# Reading an antibody interface on a bacterial YfbM family protein

A leucine among helical alanines marked this site on a bacterial YfbM family protein, forming a nonpolar patch with charged residues around it. The binder was an antibody Fv. Every structure and outcome described here was a computed prediction, and none was measured in a laboratory.

Target sequence: MGMSGNYFRTSESTVEKIRRGEIALSDLIYDKAEKEHIVDIDKAWHAIQFTLTGASYGGDDDNIFSRLVLSGNTLLEEDDDEFSSMLMAVPDVKALAAALALLTQEDFRERFNVQEMLENQIYPVTEDDDEEDFFEYVWDAVEELKEFFDDAAREGQAVIFYVM

Starting binder: VH: EVQLVQSGAEVKKPGSSVKVSCKASGYTFDDYAISWVRQAPGQGLEWMGVIVPYSGYTNYAQKFQGRVTITADESTSTAYMELSSLRSEDTAVYYCARGGEKPSKDLAYWGQGTLVTVSS VL: NFMLTQPHSVSESPGKTVTISCTRSSGSIRSYGVQWYQQRPGSAPTTVIYENNKRPSGVPDRFSGSIDSSSNSASLTISGLKTEDEADYYCQSLNYDTLSMVFGGGTKLTVL

Folding the sequences together gives this model.
């Protein structure tokens, strides 16, 4: 079974409507009109979290990348029968866009460590994975996030991370 | 040709504010971050903060948080740094600088510097 | 947060080689690259090394940069010293957690 990480960029007013229960997040992420505002990074999200923060979840408050994936800043109270969602407010989106734009492939490769991921049970890595193929897979996702966050920052948007 | 041209030297009293301008030319202003760096007489370089004009993102060194404001005016291709509650320790040359890349880890292009003297 | 520590001054004769160190106080020196700037009196700084060991166009190949993980330091090496190399030299790195730039304290190079 695969767990895909997704990012949805939208206005602050839309986020407030979701928090007030006036619209459901599911109504937006399954809306065909919103497809261009969603990026699916597949199974790369946990490796990105670990590589950029050194932690399986969360991370140091001072590390901006602790807010990128598994921040703990939930959009709604978690339901057992629904996916988790995490909110990045506009100031965090702008900071994350800047941080991602500075990140080179060389920088990411210096931090990328499959053996440490195995030791920390990072999804979905296994001992059978080819390290270079897995690096390229994860880095391709980072490149997609660079473009996605740049677009969101330029438009003054918030971003919602969710796993499906 | 990338150029950063700063406003002229200023003499200020303690407790006042200063606003230094940095007019950019030779590139698309919105696409590149502008940092501000100062250097007190006989001292080293000290990073103050940055603006990314296209998003309005700003970030300030903790030492200056609450006293510095960095802004950009895209219509005039000009960045500004305002430092408030001036003290004698703020006497320095203030530089604006642009990275070599759209975001950059280095500062490849520098203004000529602006001397701000704070004296009673 | 980290600091970059440089010697206050170094001196060497023309034609010789000098090395200027830059030690990072916490976290790895390999993180996010080290830049080196030259500043002559009365002038703005100019880049001589970026991303640890890369030279901008126009910088002579007698300028080189290196990293030593065991001492958690970077080094600027200038071979074949010339009197025109007399300047202040600053190392700089990015604090990626805060998105801030950190400069070393600077090193005055005297060519005697």
């Amino acid at each position: 079974m695969g767990m895909s990480g997704n990012y949805f960029r939208t206005s602050e007013s839309t986020v407030e409507k979701i928090r007030r229960g006036e619209i459901a997040l599911s109504d937006l992420i399954y809306d065909k009109a919103e497809k261009e505002h969603i990026v699916d990074i597949d199974k790369a999200w946990h490796a990105i979290q670990f590589t950029l923060t050194g932690a399986s979840y969360g991370g140091d408050d001072d590390n901006i990348f602790s807010r990128l994936v598994l921040s703990g800043n939930t959009l709604l109270e978690e339901d057992d029968d629904e996916f988790s969602s995490m909110l990045m407010a506009v100031p965090d989106v702008k900071a994350l866009a800047a941080a991602l734009a500075l990140l080179t492939q060389e920088d990411f490769r210096e931090r990328f460590n499959v053996q440490e991921m195995l030791e920390n049970q990072i999804y979905p890595v296994t001992e059978d994975d080819d390290e270079e193929d897995f690096f390229e897979y994860v880095w391709d996702a980072v490149e997609e996030l660079k473009e996605f966050f740049d677009d969101a920052a330029r438009e003054g948007q918030a971003v919602i991370f969710y796993v499906m | 040709e990338v150029q950063l041209v700063q406003s002229g030297a200023e003499v200020k009293k303690p407790g006042s504010s200063v606003k230094v301008s940095c007019k950019a030319s030779g590139y698309t202003f919105d696409d590149y971050a502008i940092s501000w760096v100062r250097q007190a007489p006989g001292q080293g370089l000290e990073w103050m903060g940055v603006i990314v004009p296209y998003s309005g993102y700003t970030n300030y060194a903790q030492k200056f948080q609450g006293r510095v404001t960095i802004t950009a005016d895209e219509s005039t291709s000009t960045a500004y740094m305002e430092l408030s509650s001036l003290r004698s320790e703020d006497t320095a040359v203030y530089y604006c600088a642009r990275g070599g890349e759209k975001p950059s880890k280095d500062l490849a292009y520098w203004g000529q510097g602006t001397l701000v003297t704070v004296s009673s | 947060n980290f600091m970059l520590t440089q010697p206050h001054s170094v001196s060497e004769s023309p034609g010789k080689t000098v090395t200027i160190s830059c030690t990072r106080s916490s976290g790895s020196i390999r993180s996010y690259g080290v830049q080196w700037y030259q500043q002559r009196p009365g002038s703005a700084p100019t880049t001589v090394i970026y991303e640890n060991n890369k030279r901008p166009s126009g910088v002579p190949d007698r300028f080189s940069g290196s990293i030593d993980s065991s001492s958690n330091s970077a080094s600027l090496t200038i071979s074949g010293l010339k009197t025109e190399d007399e300047a202040d030299y600053y190392c700089q790195s990015l604090n990626y957690d805060t998105l801030s730039m950190v400069f070393g304290g600077g090193t005055k190079l005297t060519v005697l």

Numbering ran sequentially along each chain and followed no antibody scheme. Binder residues are labeled heavy or light, and all others belong to the target. Each design was made from, and compared with, the best one so far, called the working design.

## The heavy-chain loops and the target helices

Adding heavy p.Lys105Ser to the binder was predicted to weaken binding. This CDR-H3 lysine had formed a salt bridge with target Asp107, whereas the short, neutral serine only grazed target Leu102. Light Asp97 gained a salt bridge to target Arg111, but that apparently did not compensate. The lysine stayed.

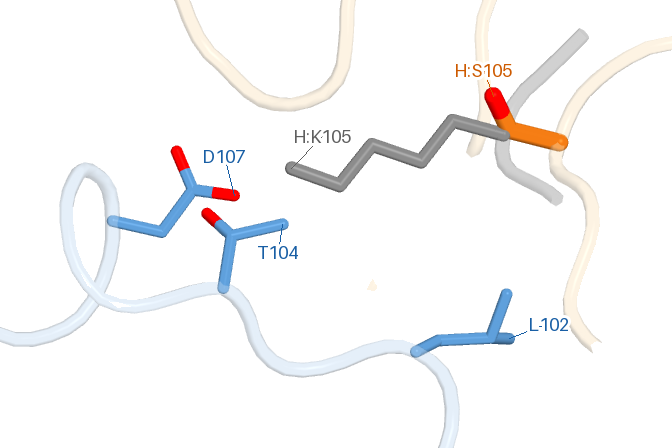
Heavy p.Lys105Ser is shown near target Leu102 and Asp107, with the old side chain gray, the new one orange and target residues blue. Dashes in these pictures mark polar contacts in a single prediction; the text goes by what most predictions agree on, which may be fewer bonds.

Per the model, heavy p.Tyr57Ser probably impaired recognition severely. The CDR-H2 tyrosine had lain across target Lys94, Ala95 and Ala98, and with serine the binder could not be placed reliably. Alanines leave a helix face low and open, so the likely loss was a broad ring able to cover it. The mutation was dropped.

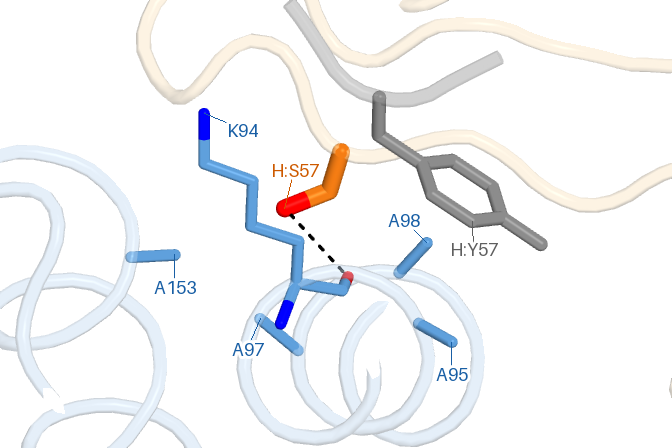
Heavy p.Tyr57Ser is shown beside target Lys94, Ala95 and Ala98.

## CDR-L3 and its neighbors

For the design heavy p.Tyr57His + light p.Tyr32Asn + light p.Asp97Gly + light p.Leu99Asp, predicted affinity decreased sharply. Besides changing the CDR-H2 ring, it replaced light Tyr32, which had met target Asp107 and Arg111, light Asp97, which had hydrogen-bonded to target Asn63 and Ile64, and light Leu99, which had touched target Ala99. No dependable complex emerged, and no single mutation could be blamed. The starting binder remained the working design.

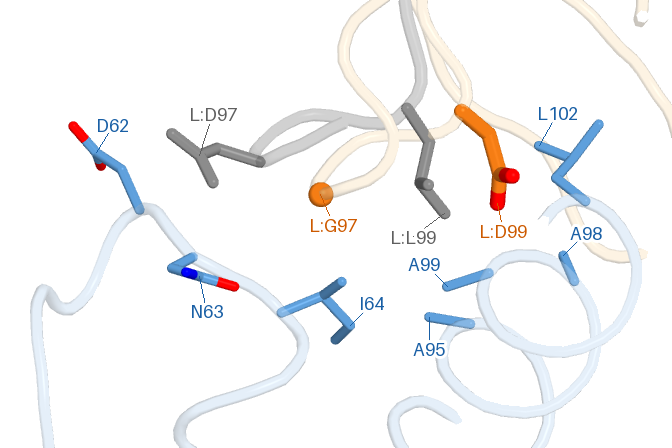
Light p.Asp97Gly + light p.Leu99Asp are laid onto the earlier design's pose, near target Asn63, Ile64 and Ala99.

When light p.Asp97Tyr was applied, modeled binding went up. This CDR-L3 position gave up its hydrogen bond to target Asn63 but kept the backbone-to-backbone bond with Ile64, while the ring rested against target Asp60, Asp62 and Asn63. Wider packing and the removal of a negative charge beside an acidic loop may both have helped. This became the working design.

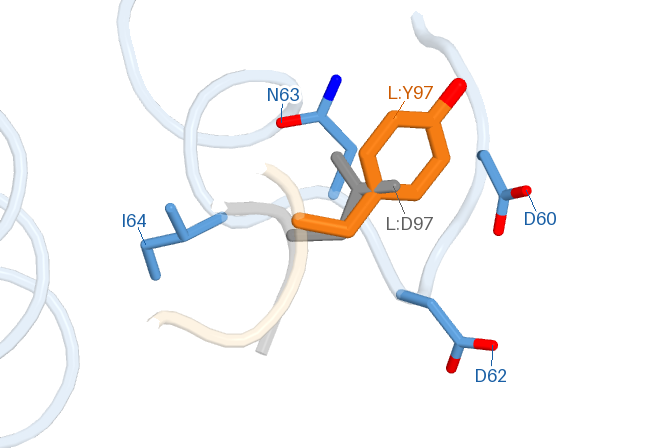
Light p.Asp97Tyr is shown with target Asp60, Asp62, Asn63 and Ile64.

For predicted binding, heavy p.Tyr57Phe + heavy p.Glu101Lys + light p.Tyr96Leu + light p.Tyr97Asp was beneficial. Light Tyr96 had touched target Phe65 and hydrogen-bonded to Arg111 and the Leu52 backbone. Leucine instead settled among target Phe65, Ala99, Leu102 and Leu103, a plausible match of nonpolar surfaces. The restored light Asp97 traded packing on target Asp60 and Asp62 for a salt bridge with Arg111. Heavy Phe57 kept the tyrosine's contacts, and heavy position 101 made no lasting contact before or after. Credit could not be divided, and all four mutations were carried forward.

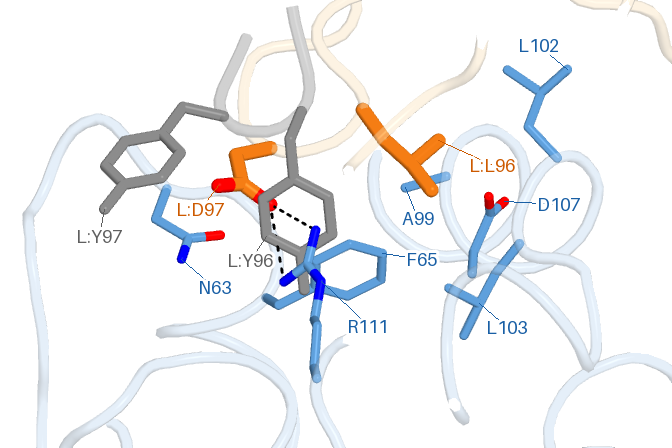
Light p.Tyr96Leu + light p.Tyr97Asp are shown among target Asn63, Phe65, Leu102, Leu103 and Arg111.

Modeling suggested that, upon heavy p.Tyr54Phe + heavy p.Ser55Asp + heavy p.Phe57Tyr + light p.Leu96Asp, the binder lost affinity. Heavy Phe54 lacked the hydrogen bond to target Asp150, heavy Asp55 lost touch with target Ala153, and heavy Tyr57 packed as before. Light Asp96 left the nonpolar cluster and merely brushed target Arg111. A charge at that hydrophobic position was a likely cost, though it was not tested alone. The working design stood.

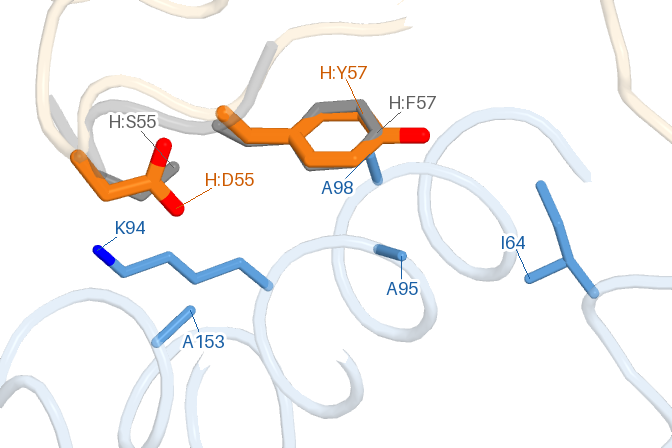
Heavy p.Phe57Tyr + heavy p.Ser55Asp are shown near target Lys94, Ala95, Ala98 and Ala153.

## CDR-L1 at the charged rim

Adding light p.Tyr32Asp was expected to make binding tighter. By this stage the tyrosine only skimmed target Asp107 and Arg111, and the aspartate made no persistent contact, so direct contacts did not explain the gain. Longer-range attraction to Arg111 was one possibility. The mutation joined the working design.

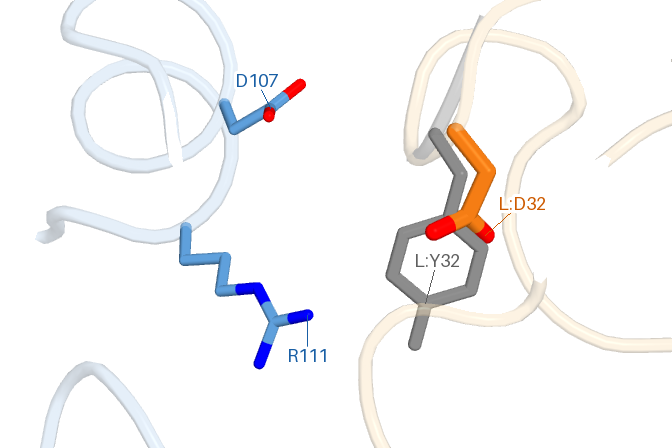
Light p.Tyr32Asp is shown with target Asp107 and Arg111.

## CDR-H2 over the alanines

Per the model, heavy p.Phe57Tyr probably left recognition intact. Both rings covered target Lys94, Ala95 and Ala98, which suggested that the hydroxyl mattered little. The working design kept phenylalanine.

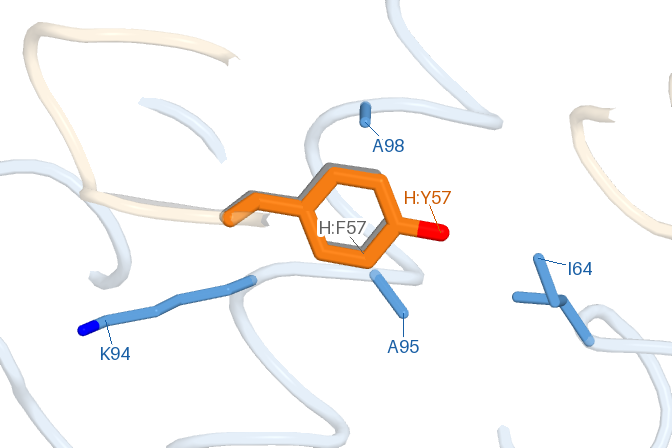
Heavy p.Phe57Tyr is shown beside target Ile64, Lys94, Ala95 and Ala98.

The heavy p.Phe57Val design's computed affinity decreased. Valine still met target Lys94 but no longer reached Ala95 or Ala98. Hydrophobicity alone thus seemed insufficient: read alongside serine and tyrosine, the result pointed to the reach and flat face of a ring. Valine was not kept.

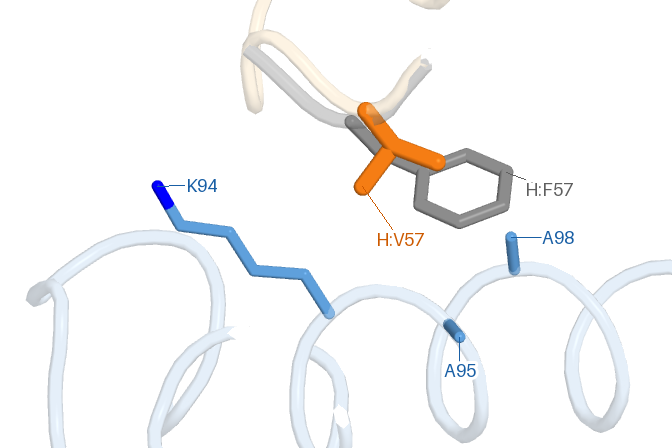
Heavy p.Phe57Val is shown with target Lys94, Ala95 and Ala98.

## The nonpolar patch and its borders

When light p.Leu96Phe was applied, predicted binding fell steeply. The ring kept the leucine's contacts with target Leu102, Leu103 and Asp107 but lost Phe65 and Ala99. Nearby, light Leu99 came away from target Ile64 and Ala98, and heavy Lys105 from target Leu102. The larger, more rigid side chain probably fitted poorly and disturbed its neighbors. A new salt bridge from light Asp32 to target Arg111 did not rescue the design, and leucine stayed.

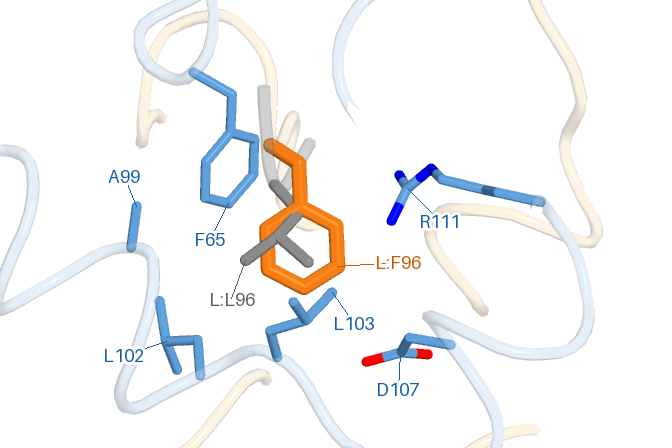
Light p.Leu96Phe is shown among target Phe65, Ala99, Leu102 and Leu103.

For modeled binding, heavy p.Tyr54Ser + heavy p.Ser55Phe + light p.Leu94Ile + light p.Asp97Ile was detrimental. Heavy Ser54 lost the hydrogen bond to target Asp150 and scarcely reached Arg154, although heavy Phe55 added packing on target Ala97 and Arg154. Light Ile94 loosened its hold on target Leu102. Light Ile97 kept the backbone bond to target Ile64 and gained Phe65, while the Arg111 salt bridge passed to light Asp32. Light Leu96 also lost target Phe65 and Ala99. Any of these losses could have contributed, and the design was set aside.

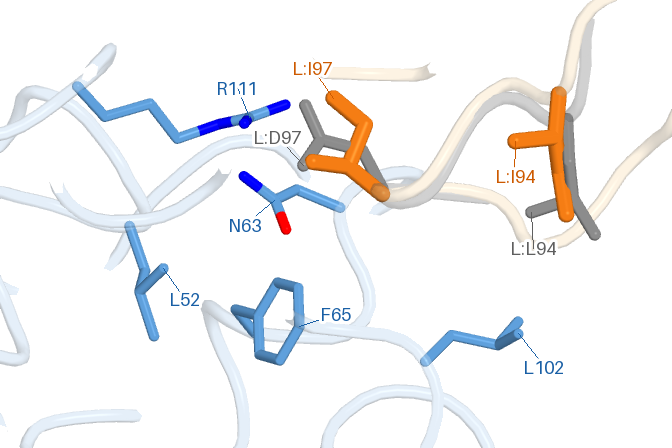
Light p.Asp97Ile + light p.Leu94Ile are shown near target Asn63, Phe65, Leu102 and Arg111.

Modeling suggested that, upon light p.Leu99Val, the binder retained its affinity. Valine kept target Ile64 and Ala99 and exchanged Ala98 for Leu102, apparently an even trade of nonpolar contacts. The working design was unchanged.

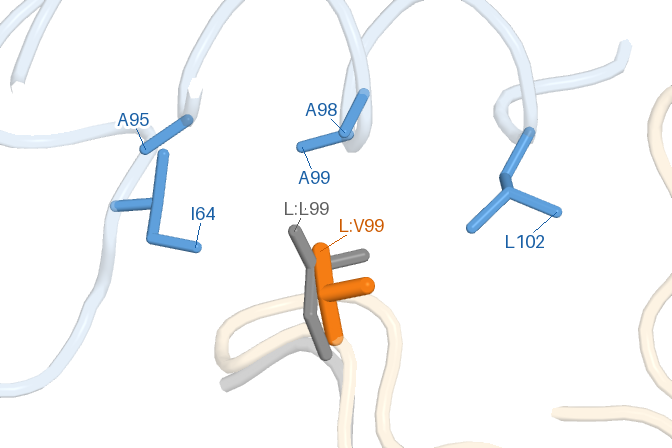
Light p.Leu99Val is shown with target Ile64, Ala98, Ala99 and Leu102.

Adding light p.Ser31Asn made little difference to predicted binding. The CDR-L1 serine had just grazed target Asp107, and asparagine made equally faint contact with Asp107 and Glu110. Neither polar side chain seemed to contribute much, and serine remained.

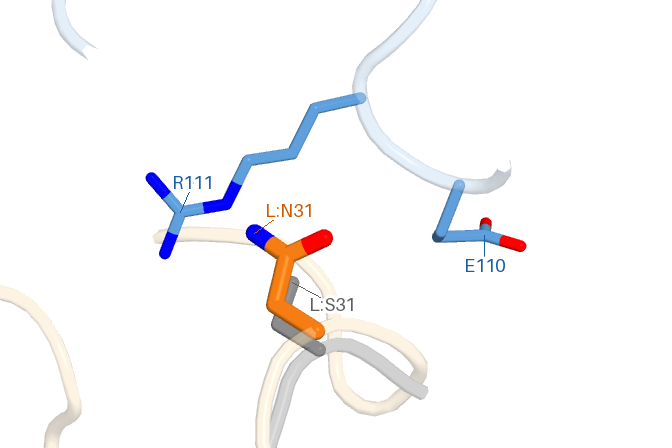
Light p.Ser31Asn is shown near target Glu110 and Arg111.

Per the model, heavy p.Ser104Trp + heavy p.Lys105Val + light p.Leu96Tyr + light p.Thr98His probably impaired recognition severely. Heavy Ser104 and light Thr98 had made only glancing contacts, but heavy Lys105 had paired with target Asp107 and light Leu96 had occupied the nonpolar cluster. The new complex was too uncertain for its contacts to be read. Earlier single mutations made the latter two positions reasonable suspects, though added bulk at the others could also have hurt. None of these mutations was kept.

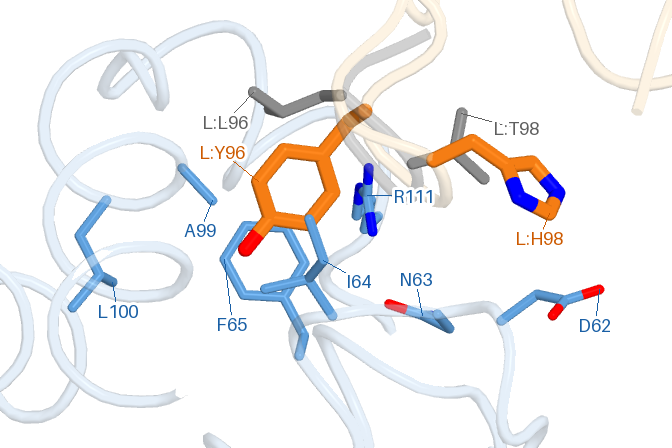
Light p.Leu96Tyr + light p.Thr98His are laid onto the earlier design's pose, near target Asp62, Ile64, Phe65 and Ala99.

The heavy p.Ser55Ile design's predicted affinity was maintained. Serine had touched target Lys94 and Ala153, with a backbone hydrogen bond to Lys94. Isoleucine gave up Lys94 and leaned on Ala153 and Arg154, so new packing may have offset the loss. Serine was retained.

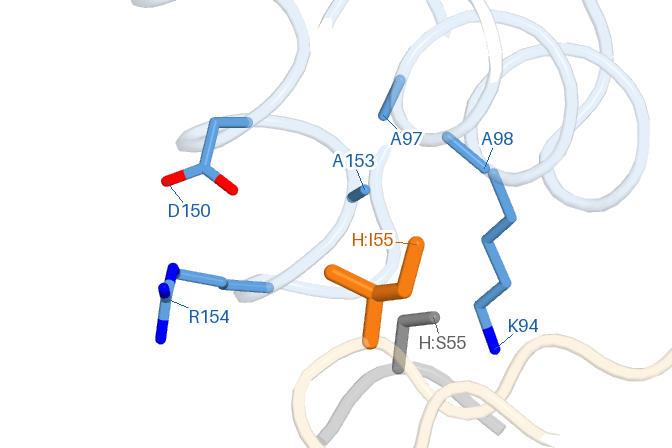
Heavy p.Ser55Ile is shown beside target Lys94, Ala153 and Arg154.

## The interface as a whole

The best design overall was the working design reached with light p.Tyr32Asp. It differed from the start by heavy p.Tyr57Phe + heavy p.Glu101Lys + light p.Tyr32Asp + light p.Tyr96Leu. It was predicted to bind far better than the starting binder, with a confidently modeled interface.

Final binder: VH: EVQLVQSGAEVKKPGSSVKVSCKASGYTFDDYAISWVRQAPGQGLEWMGVIVPYSGFTNYAQKFQGRVTITADESTSTAYMELSSLRSEDTAVYYCARGGKKPSKDLAYWGQGTLVTVSS VL: NFMLTQPHSVSESPGKTVTISCTRSSGSIRSDGVQWYQQRPGSAPTTVIYENNKRPSGVPDRFSGSIDSSSNSASLTISGLKTEDEADYYCQSLNLDTLSMVFGGGTKLTVL

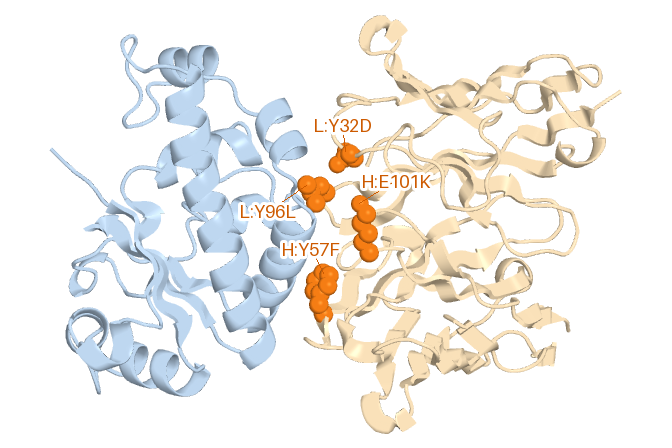
The whole final complex is shown with the target pale blue, the binder pale orange and side chains that differ from the start as orange spheres.

The predictions favored nonpolar side chains shaped to the patch around target Leu102. At light 96 that meant leucine, with phenylalanine far worse and aspartate or tyrosine faring poorly when introduced in combinations. At heavy 57 it meant phenylalanine or tyrosine over the target alanines, and not serine or valine. Light 99 accepted leucine or valine, while heavy Pro103 and light Leu94 added packing on target Leu102.

Around the patch, the predictions favored lysine at heavy 105 opposite target Asp107. Heavy Tyr54 hydrogen-bonded to target Asp150, although its contribution was never isolated. Light 97 held the target Ile64 backbone with either tyrosine or aspartate: tyrosine did better in the direct comparison, while aspartate paired with Arg111 in the final design. Aspartate was preferred to tyrosine at light 32 for reasons the contacts left open, and light 31 and heavy 55 each tolerated the single mutation tried. The clearest things to avoid, in the model's view, were losing the ring at heavy 57, removing the lysine at heavy 105 and putting a ring in place of light Leu96.